The starting design is a 69-residue minibinder that lays its second and third helices against an HPt domain-containing protein from Spirochaetota. The target sequence may be just one domain of that protein.

Target: MEHFDKIALIKRVKNNDSLLSKLIEIAKEDIPEDIKTLEIQFKNAEYSKMKETAHSIKGTGLNMSFDYLAEIALELEKINETEYNSIPELITSLKNEFALLLKEL

Starting design: DDDDEIKEEIKELVKEFLWELLELGNPDYAKLAMRIFKVVMENAENPEETLEIIRDFGEDMIKGAKKSQ

Co-folded model of the target and the binder:
Amino acid sequence: MEHFDKIALIKRVKNNDSLLSKLIEIAKEDIPEDIKTLEIQFKNAEYSKMKETAHSIKGTGLNMSFDYLAEIALELEKINETEYNSIPELITSLKNEFALLLKEL
Amino acid sequence: DDDDEIKEEIKELVKEFLWELLELGNPDYAKLAMRIFKVVMENAENPEETLEIIRDFGEDMIKGAKKSQ
């Protein structure tokens, strides 16, 4: 299972290691805070806000080439009301995927 | 000189991307874009590299924003 295309990210920054490190810092700061926010919004039944937070996680993931993280976030962003019972599993998947990405950064 | 032309092109491209992201209806996504563009402008080696990276990230952000709806 592909967690992250590091080669693609390095190419996007023209092999600039300093720039790469700074962008990774953005992801390391933003993604865990957004996951926390998303989980709180879910617990409070704030589903519209939860979807906005999922949109933000997807954006960061796509820009950093965290393709699987972004796919999970997209599922949360587009989830229908009839599927809301799967949200806890999707949140768990987000947390697990980010933990795996941290091992590779 | 050539650097001045490219710097003006960077400014216009950033404005265009940010405007389009705001029109797609998510101000948090535009804030993310602004943070990324700022880091690129502060850390890329030259204006040409800056322009190329901003174009690539900006196009990807627009594509991602459209996938939401």

On binder helix 2, I36, V39 and V40 cover the target's L19, K22, L23 and N63, while R35 forms salt bridges with target E29 and D30. On helix 3, I53 and F57 sit by target V13, and acidic side chains pair with target R12 and K14. Binder N26, Y29 and S68 gather around target H55.

All structures and outcomes here are computed predictions, not laboratory measurements. Each variant is made from, and compared with, the best design so far, called the template.

## Position 44

What happens when A changes to V at position 44, in a binder loop?

Result: Computed binding goes up. The alanine only grazes target N16, while valine lightly touches both N16 and L19. Its branched, nonpolar side chain may cover a little more of the target's leucine. V44 joins the template.

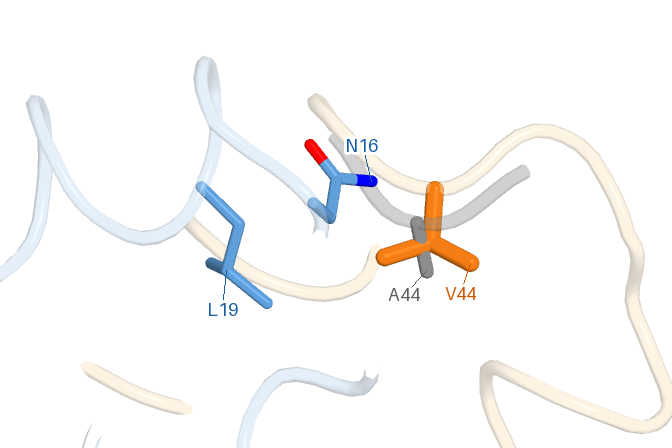
A to V at position 44 beside target N16 and L19, with the old side chain gray, the new one orange and target residues blue. These views use one predicted model apiece and draw its polar contacts as dashes; the discussion ignores those that don't recur across predictions.

## Position 64

How does G to H at position 64, in binder helix 3, fare?

Result: Computed binding stays about the same. The glycine has only faint contact with target K58 and L62, whereas histidine rests against L62. A side chain evidently fits here, but the added contact brings no clear gain. The template keeps G64.

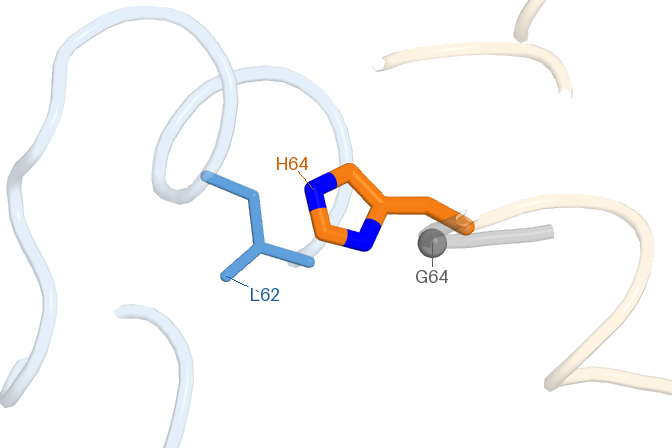
G to H at position 64, with target L62.

## Position 36

What is the effect of I to L at position 36, in binder helix 2?

Result: The mutation is predicted to weaken binding sharply. Isoleucine nestles against target L23 and N63; the variant cannot be placed reliably, so its contacts are unknown. The two side chains have the same size but branch at different carbons, which suggests that shape matters here as well as hydrophobicity. I36 stays.

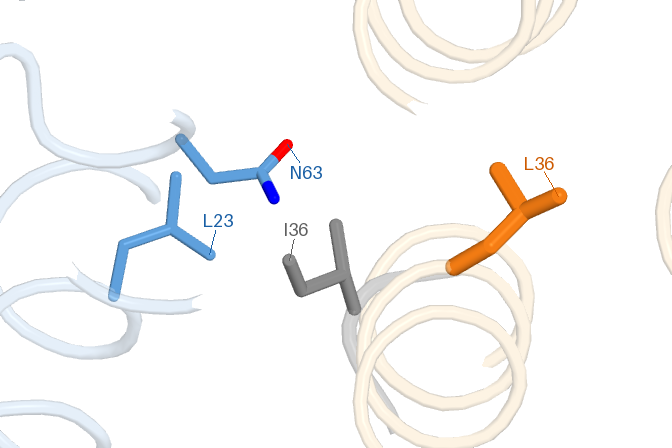
I to L at position 36, laid onto the earlier design's pose, with target L23 and N63.

## Position 49

What does E to R at position 49, in binder helix 3, do?

Result: It is expected to reduce affinity greatly. The glutamate lies against target K14, and the arginine variant has no dependable binding geometry. Putting a positive charge beside a lysine, in place of a negative one, is a plausible cause. The template keeps E49.

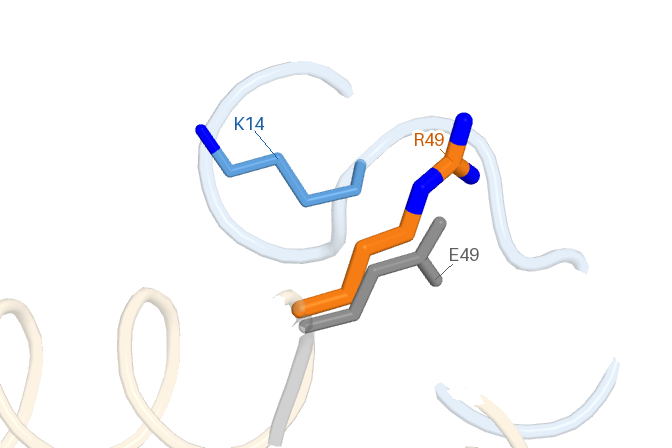
E to R at position 49, with target K14.

## Position 61

How does the design respond to M to H at position 61, in binder helix 3?

Result: Computed binding goes down steeply. Methionine leans on target N63, but with histidine the arrangement of the complex is uncertain. A rigid, polar ring may be a poor substitute for a flexible, nonpolar chain in this space. The mutation is dropped.

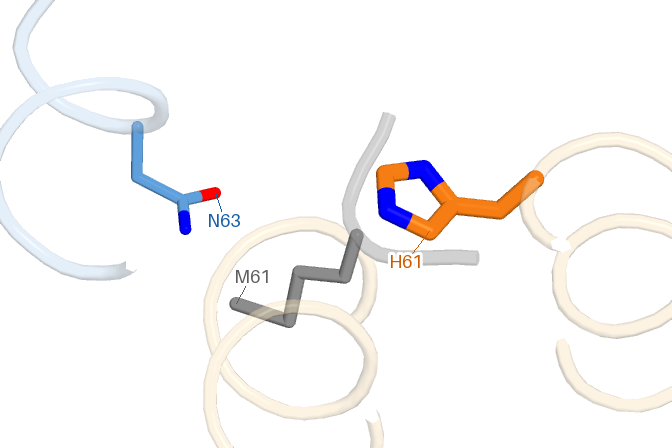
M to H at position 61, laid onto the earlier design's pose, with target N63.

## Position 57

What follows from F to W at position 57, in binder helix 3?

Result: The change is computed to be unfavorable. Phenylalanine fits among target R12, V13, L23 and N63. Tryptophan is also aromatic, but its larger ring system may crowd these neighbors. That remains a guess, since the variant's position on the target is unresolved. F57 stays.

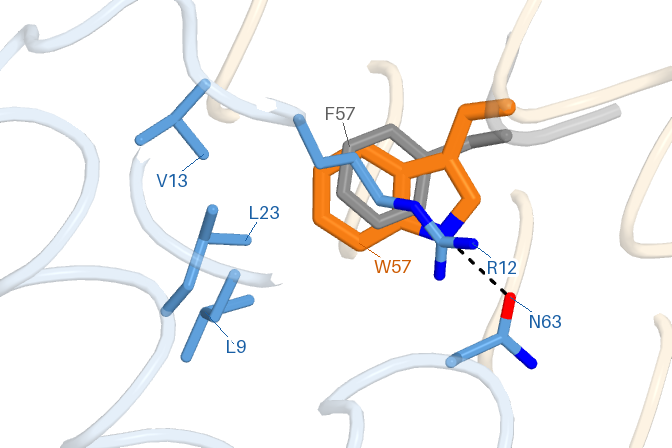
F to W at position 57, with target L9, R12, V13, L23 and N63.

## Position 61

What happens with M to L at position 61, in binder helix 3?

Result: This mutation is predicted to strengthen binding. Leucine keeps methionine's contact with target N63 and also reaches G59. Glycine has no side chain, so it leaves a shallow spot on the target helix that a compact, branched group may fill well. L61 enters the template.

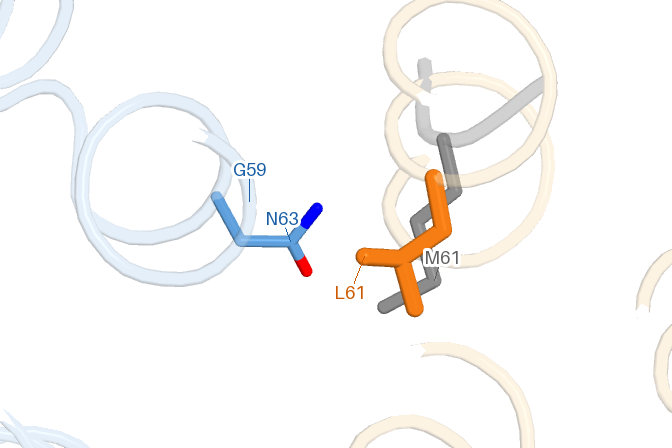
M to L at position 61, with target G59 and N63.

## Position 28

How does D to P at position 28, in binder helix 2, turn out?

Result: Affinity is expected to be essentially unchanged. The aspartate hydrogen-bonds to target S56, which proline merely brushes. That bond appears to be dispensable, or its loss may be offset, as proline is often comfortable near the start of a helix. The template keeps D28.

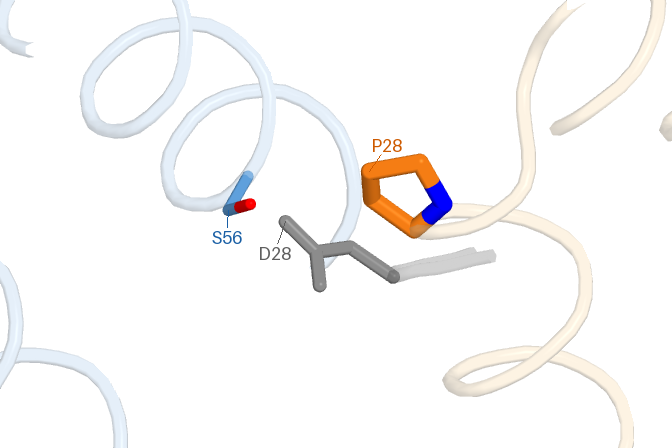
D to P at position 28, with target S56.

## Position 65

What comes of A to S at position 65, in binder helix 3?

Result: The mutation is predicted to diminish binding severely. Alanine makes only glancing contact with target H55, and the serine variant yields no trustworthy complex. So light a contact does not explain the size of the effect. Serine's polarity or weaker preference for helices might contribute. A65 stays.

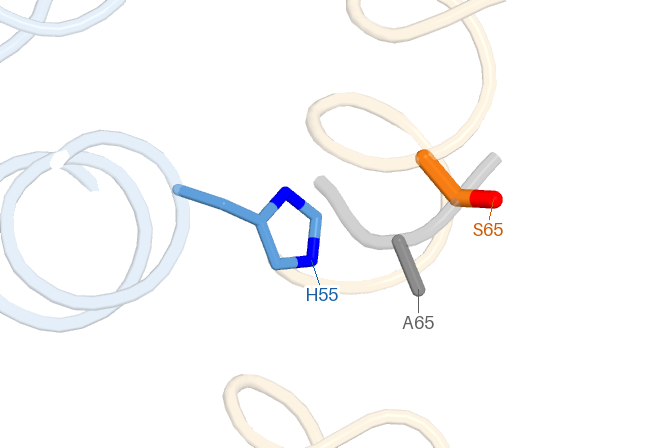
A to S at position 65, laid onto the earlier design's pose, with target H55.

## Position 64

What does G to Q at position 64, in binder helix 3, do?

Result: Computed binding goes down. In this template, the glycine's backbone hydrogen-bonds to target K58. Glutamine gives up that bond and lies against target L62. Elsewhere, binder V39 gains contact with target L23, binder F57 reaches target L9, and binder D60 hydrogen-bonds to target N63.

These additions suggest a shifted fit that does not repay the lost bond. Size alone is an unlikely explanation, since histidine is tolerated in the earlier template. G64 stays.

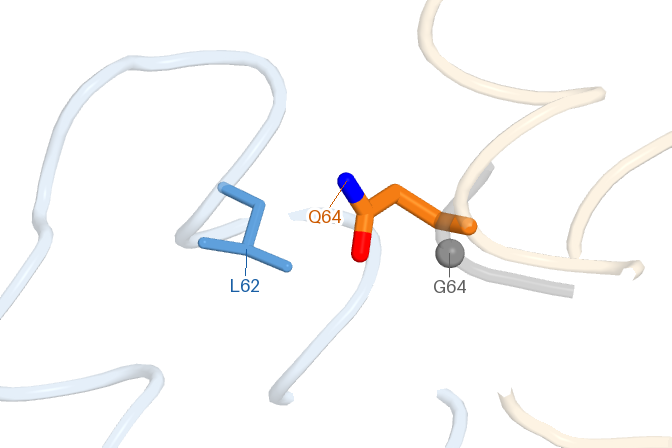
G to Q at position 64, with target L62.

## Position 49

How does E to Y at position 49, in binder helix 3, fare?

Result: A large drop in affinity is expected. Here the glutamate only skims target K14, and the tyrosine variant cannot be positioned with any certainty. Tyrosine is neutral, so repulsion cannot account for both this outcome and arginine's. Both mutations remove a negative charge near K14 and add bulk, and either change could matter. E49 is retained.

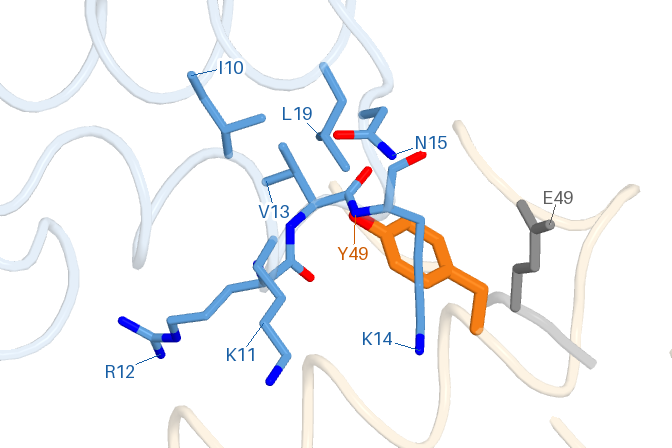
E to Y at position 49, laid onto the earlier design's pose, with target I10, K11, R12, V13, K14, N15 and L19.

## Position 61

What is the effect of L to F at position 61, in binder helix 3?

Result: The mutation is predicted to weaken binding. Phenylalanine still meets target N63 but loses leucine's contact with G59, and binder D28 loses its hydrogen bond to target S56. Taken with histidine, this suggests that flat rings suit the spot less well than aliphatic chains. L61 stays.

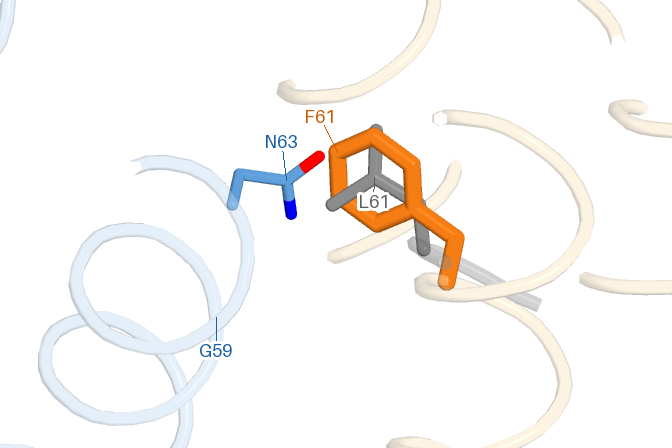
L to F at position 61, with target G59 and N63.

## Position 44

What happens when V changes to P at position 44, in a binder loop?

Result: The change is computed to be strongly unfavorable. Valine sits lightly by target N16 and L19, while the proline variant has no reliable placement. Proline restricts the backbone and lacks an amide hydrogen, so it may distort the turn out of helix 2, where neighboring binder N43 bonds to target N16. V44 stays.

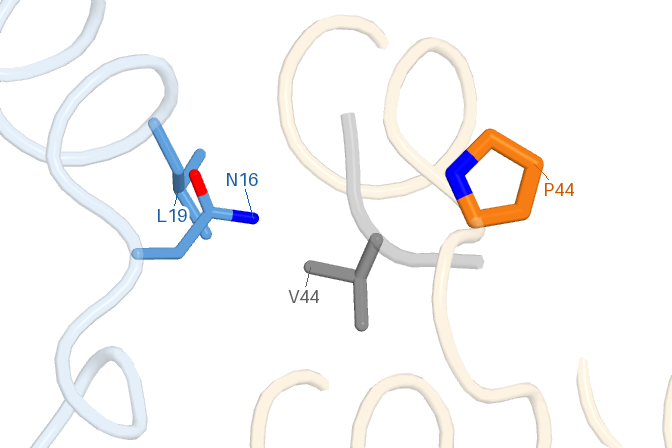
V to P at position 44, with target N16 and L19.

## Position 26

What follows from N to D at position 26, in a binder loop?

Result: The mutation is expected to enhance affinity. Both side chains rest against target H55 and hydrogen-bond to it. Aspartate's negative charge may make it the better partner, especially if the histidine is partly protonated.

The contacts alone do not explain the gain, and some disappear: binder D28 with target S56, binder I36 with target N63, and binder F57 with target V13. D26 is carried forward.

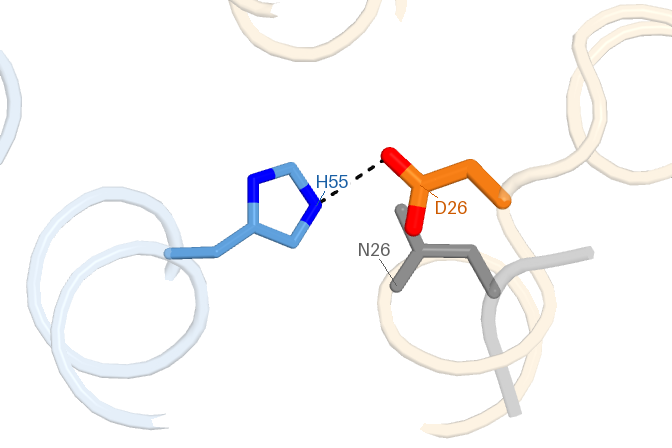
N to D at position 26, with target H55.

## Position 35

How does R to V at position 35, in binder helix 2, turn out?

Result: Computed binding goes down dramatically. Arginine forms a salt bridge with target D30, and how the valine variant would sit is unclear. Valine is short and uncharged, so it cannot replace that pairing, which probably helps hold helix 2 in place. The template keeps R35.

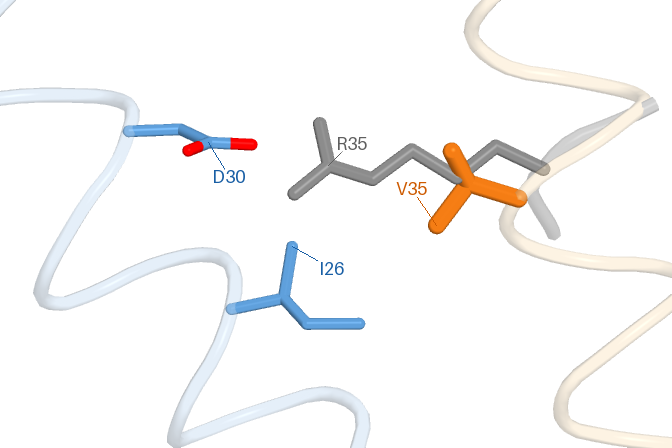
R to V at position 35, with target I26 and D30.

## Positions 43 and 67

What happens when N to L at position 43, in binder helix 2, is combined with K to A at position 67, in helix 3?

Result: Together they are predicted to boost binding. N43 contacts target S18 and L19 and hydrogen-bonds to S18. Leucine gives up S18, keeps L19 and adds K22, whose hydrocarbon stem suits a nonpolar neighbor. The backbone hydrogen bond to target N16 persists.

At position 67, alanine loses lysine's contact with target L74 but keeps the backbone hydrogen bond to target K78. It also removes a positive charge near that lysine, which may help. Neither mutation is tested alone, so the credit cannot be divided. Both join the template.

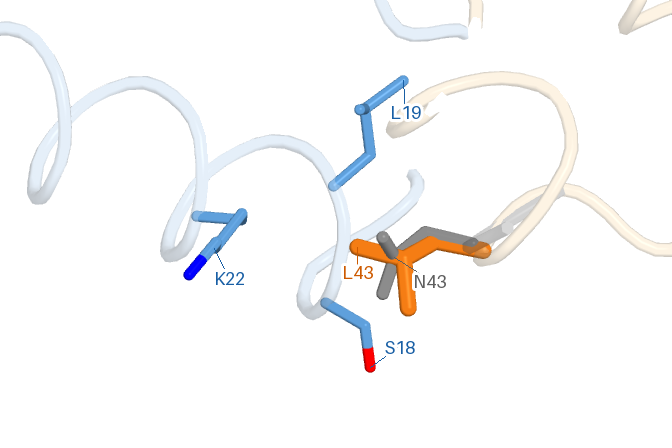
N to L at position 43, with target S18, L19 and K22.

## Position 64

What does G to Q at position 64 do in the template that now carries D26, L43 and A67?

Result: It is predicted to diminish binding greatly. Glutamine again trades the backbone hydrogen bond to target K58 for contact with L62. Binder I36 gains contact with target N63, binder V39 meets target L19, and binder D56 forms a backbone hydrogen bond with target R12.

However, binder L43 parts from target L19, binder F57 leaves target L23, and binder A67 loses its bond to target K78. These losses across both helices may explain why the same mutation costs more in this template. G64 stays.

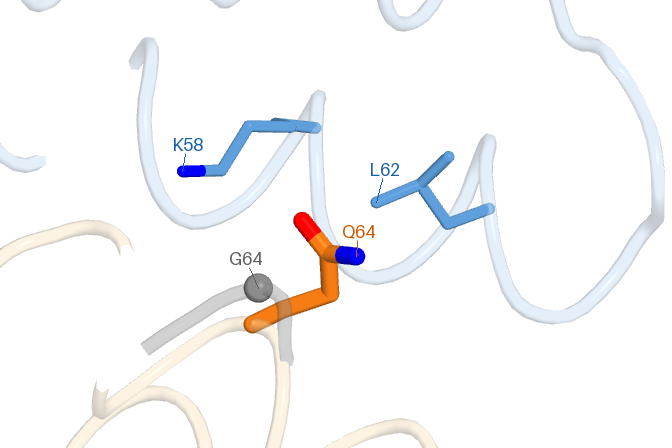
G to Q at position 64, with target K58 and L62.

## What this target wants

The best design carries N to D at position 26, N to L at position 43, A to V at position 44, M to L at position 61 and K to A at position 67. Its computed binding is far stronger than the starting design's, and its interface is predicted with confidence.

Final design: DDDDEIKEEIKELVKEFLWELLELGDPDYAKLAMRIFKVVMELVENPEETLEIIRDFGEDLIKGAKASQ

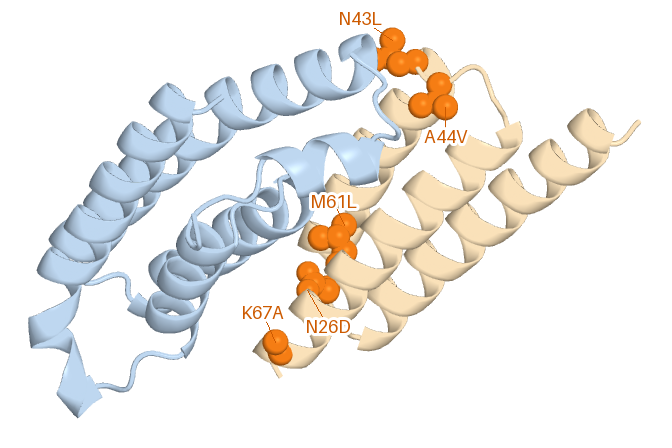
The whole final complex, with the target pale blue, the binder pale orange and the side chains that differ from the start as orange spheres.

The predictions favor closely fitted nonpolar side chains in the middle of the interface: binder I36 and F57 against target L23, and binder L61 against target G59 and N63. Binder V40, L43 and I53 cover target L19, with V44 favored in the nearby loop. V40 and I53 are untested, and L43 is supported only together with A67.

Around this core, they favor complementary charges: binder R35 for target D30, binder E49 near target K14, and binder D26 at target H55. Untested contacts complete the rim. Binder E52 pairs with target K14, binder D56 and D60 with target R12, and binder Y29 and S68 both meet target H55 and K58. Near the end of helix 3, the predictions support keeping G64 and A65, although histidine at 64 is neutral in an early template.

The binder changes they disfavor are leucine at 36, tryptophan at 57, histidine or phenylalanine at 61, glutamine at 64, serine at 65, proline at 44, and replacements that remove the positive charge at 35 or the negative charge at 49.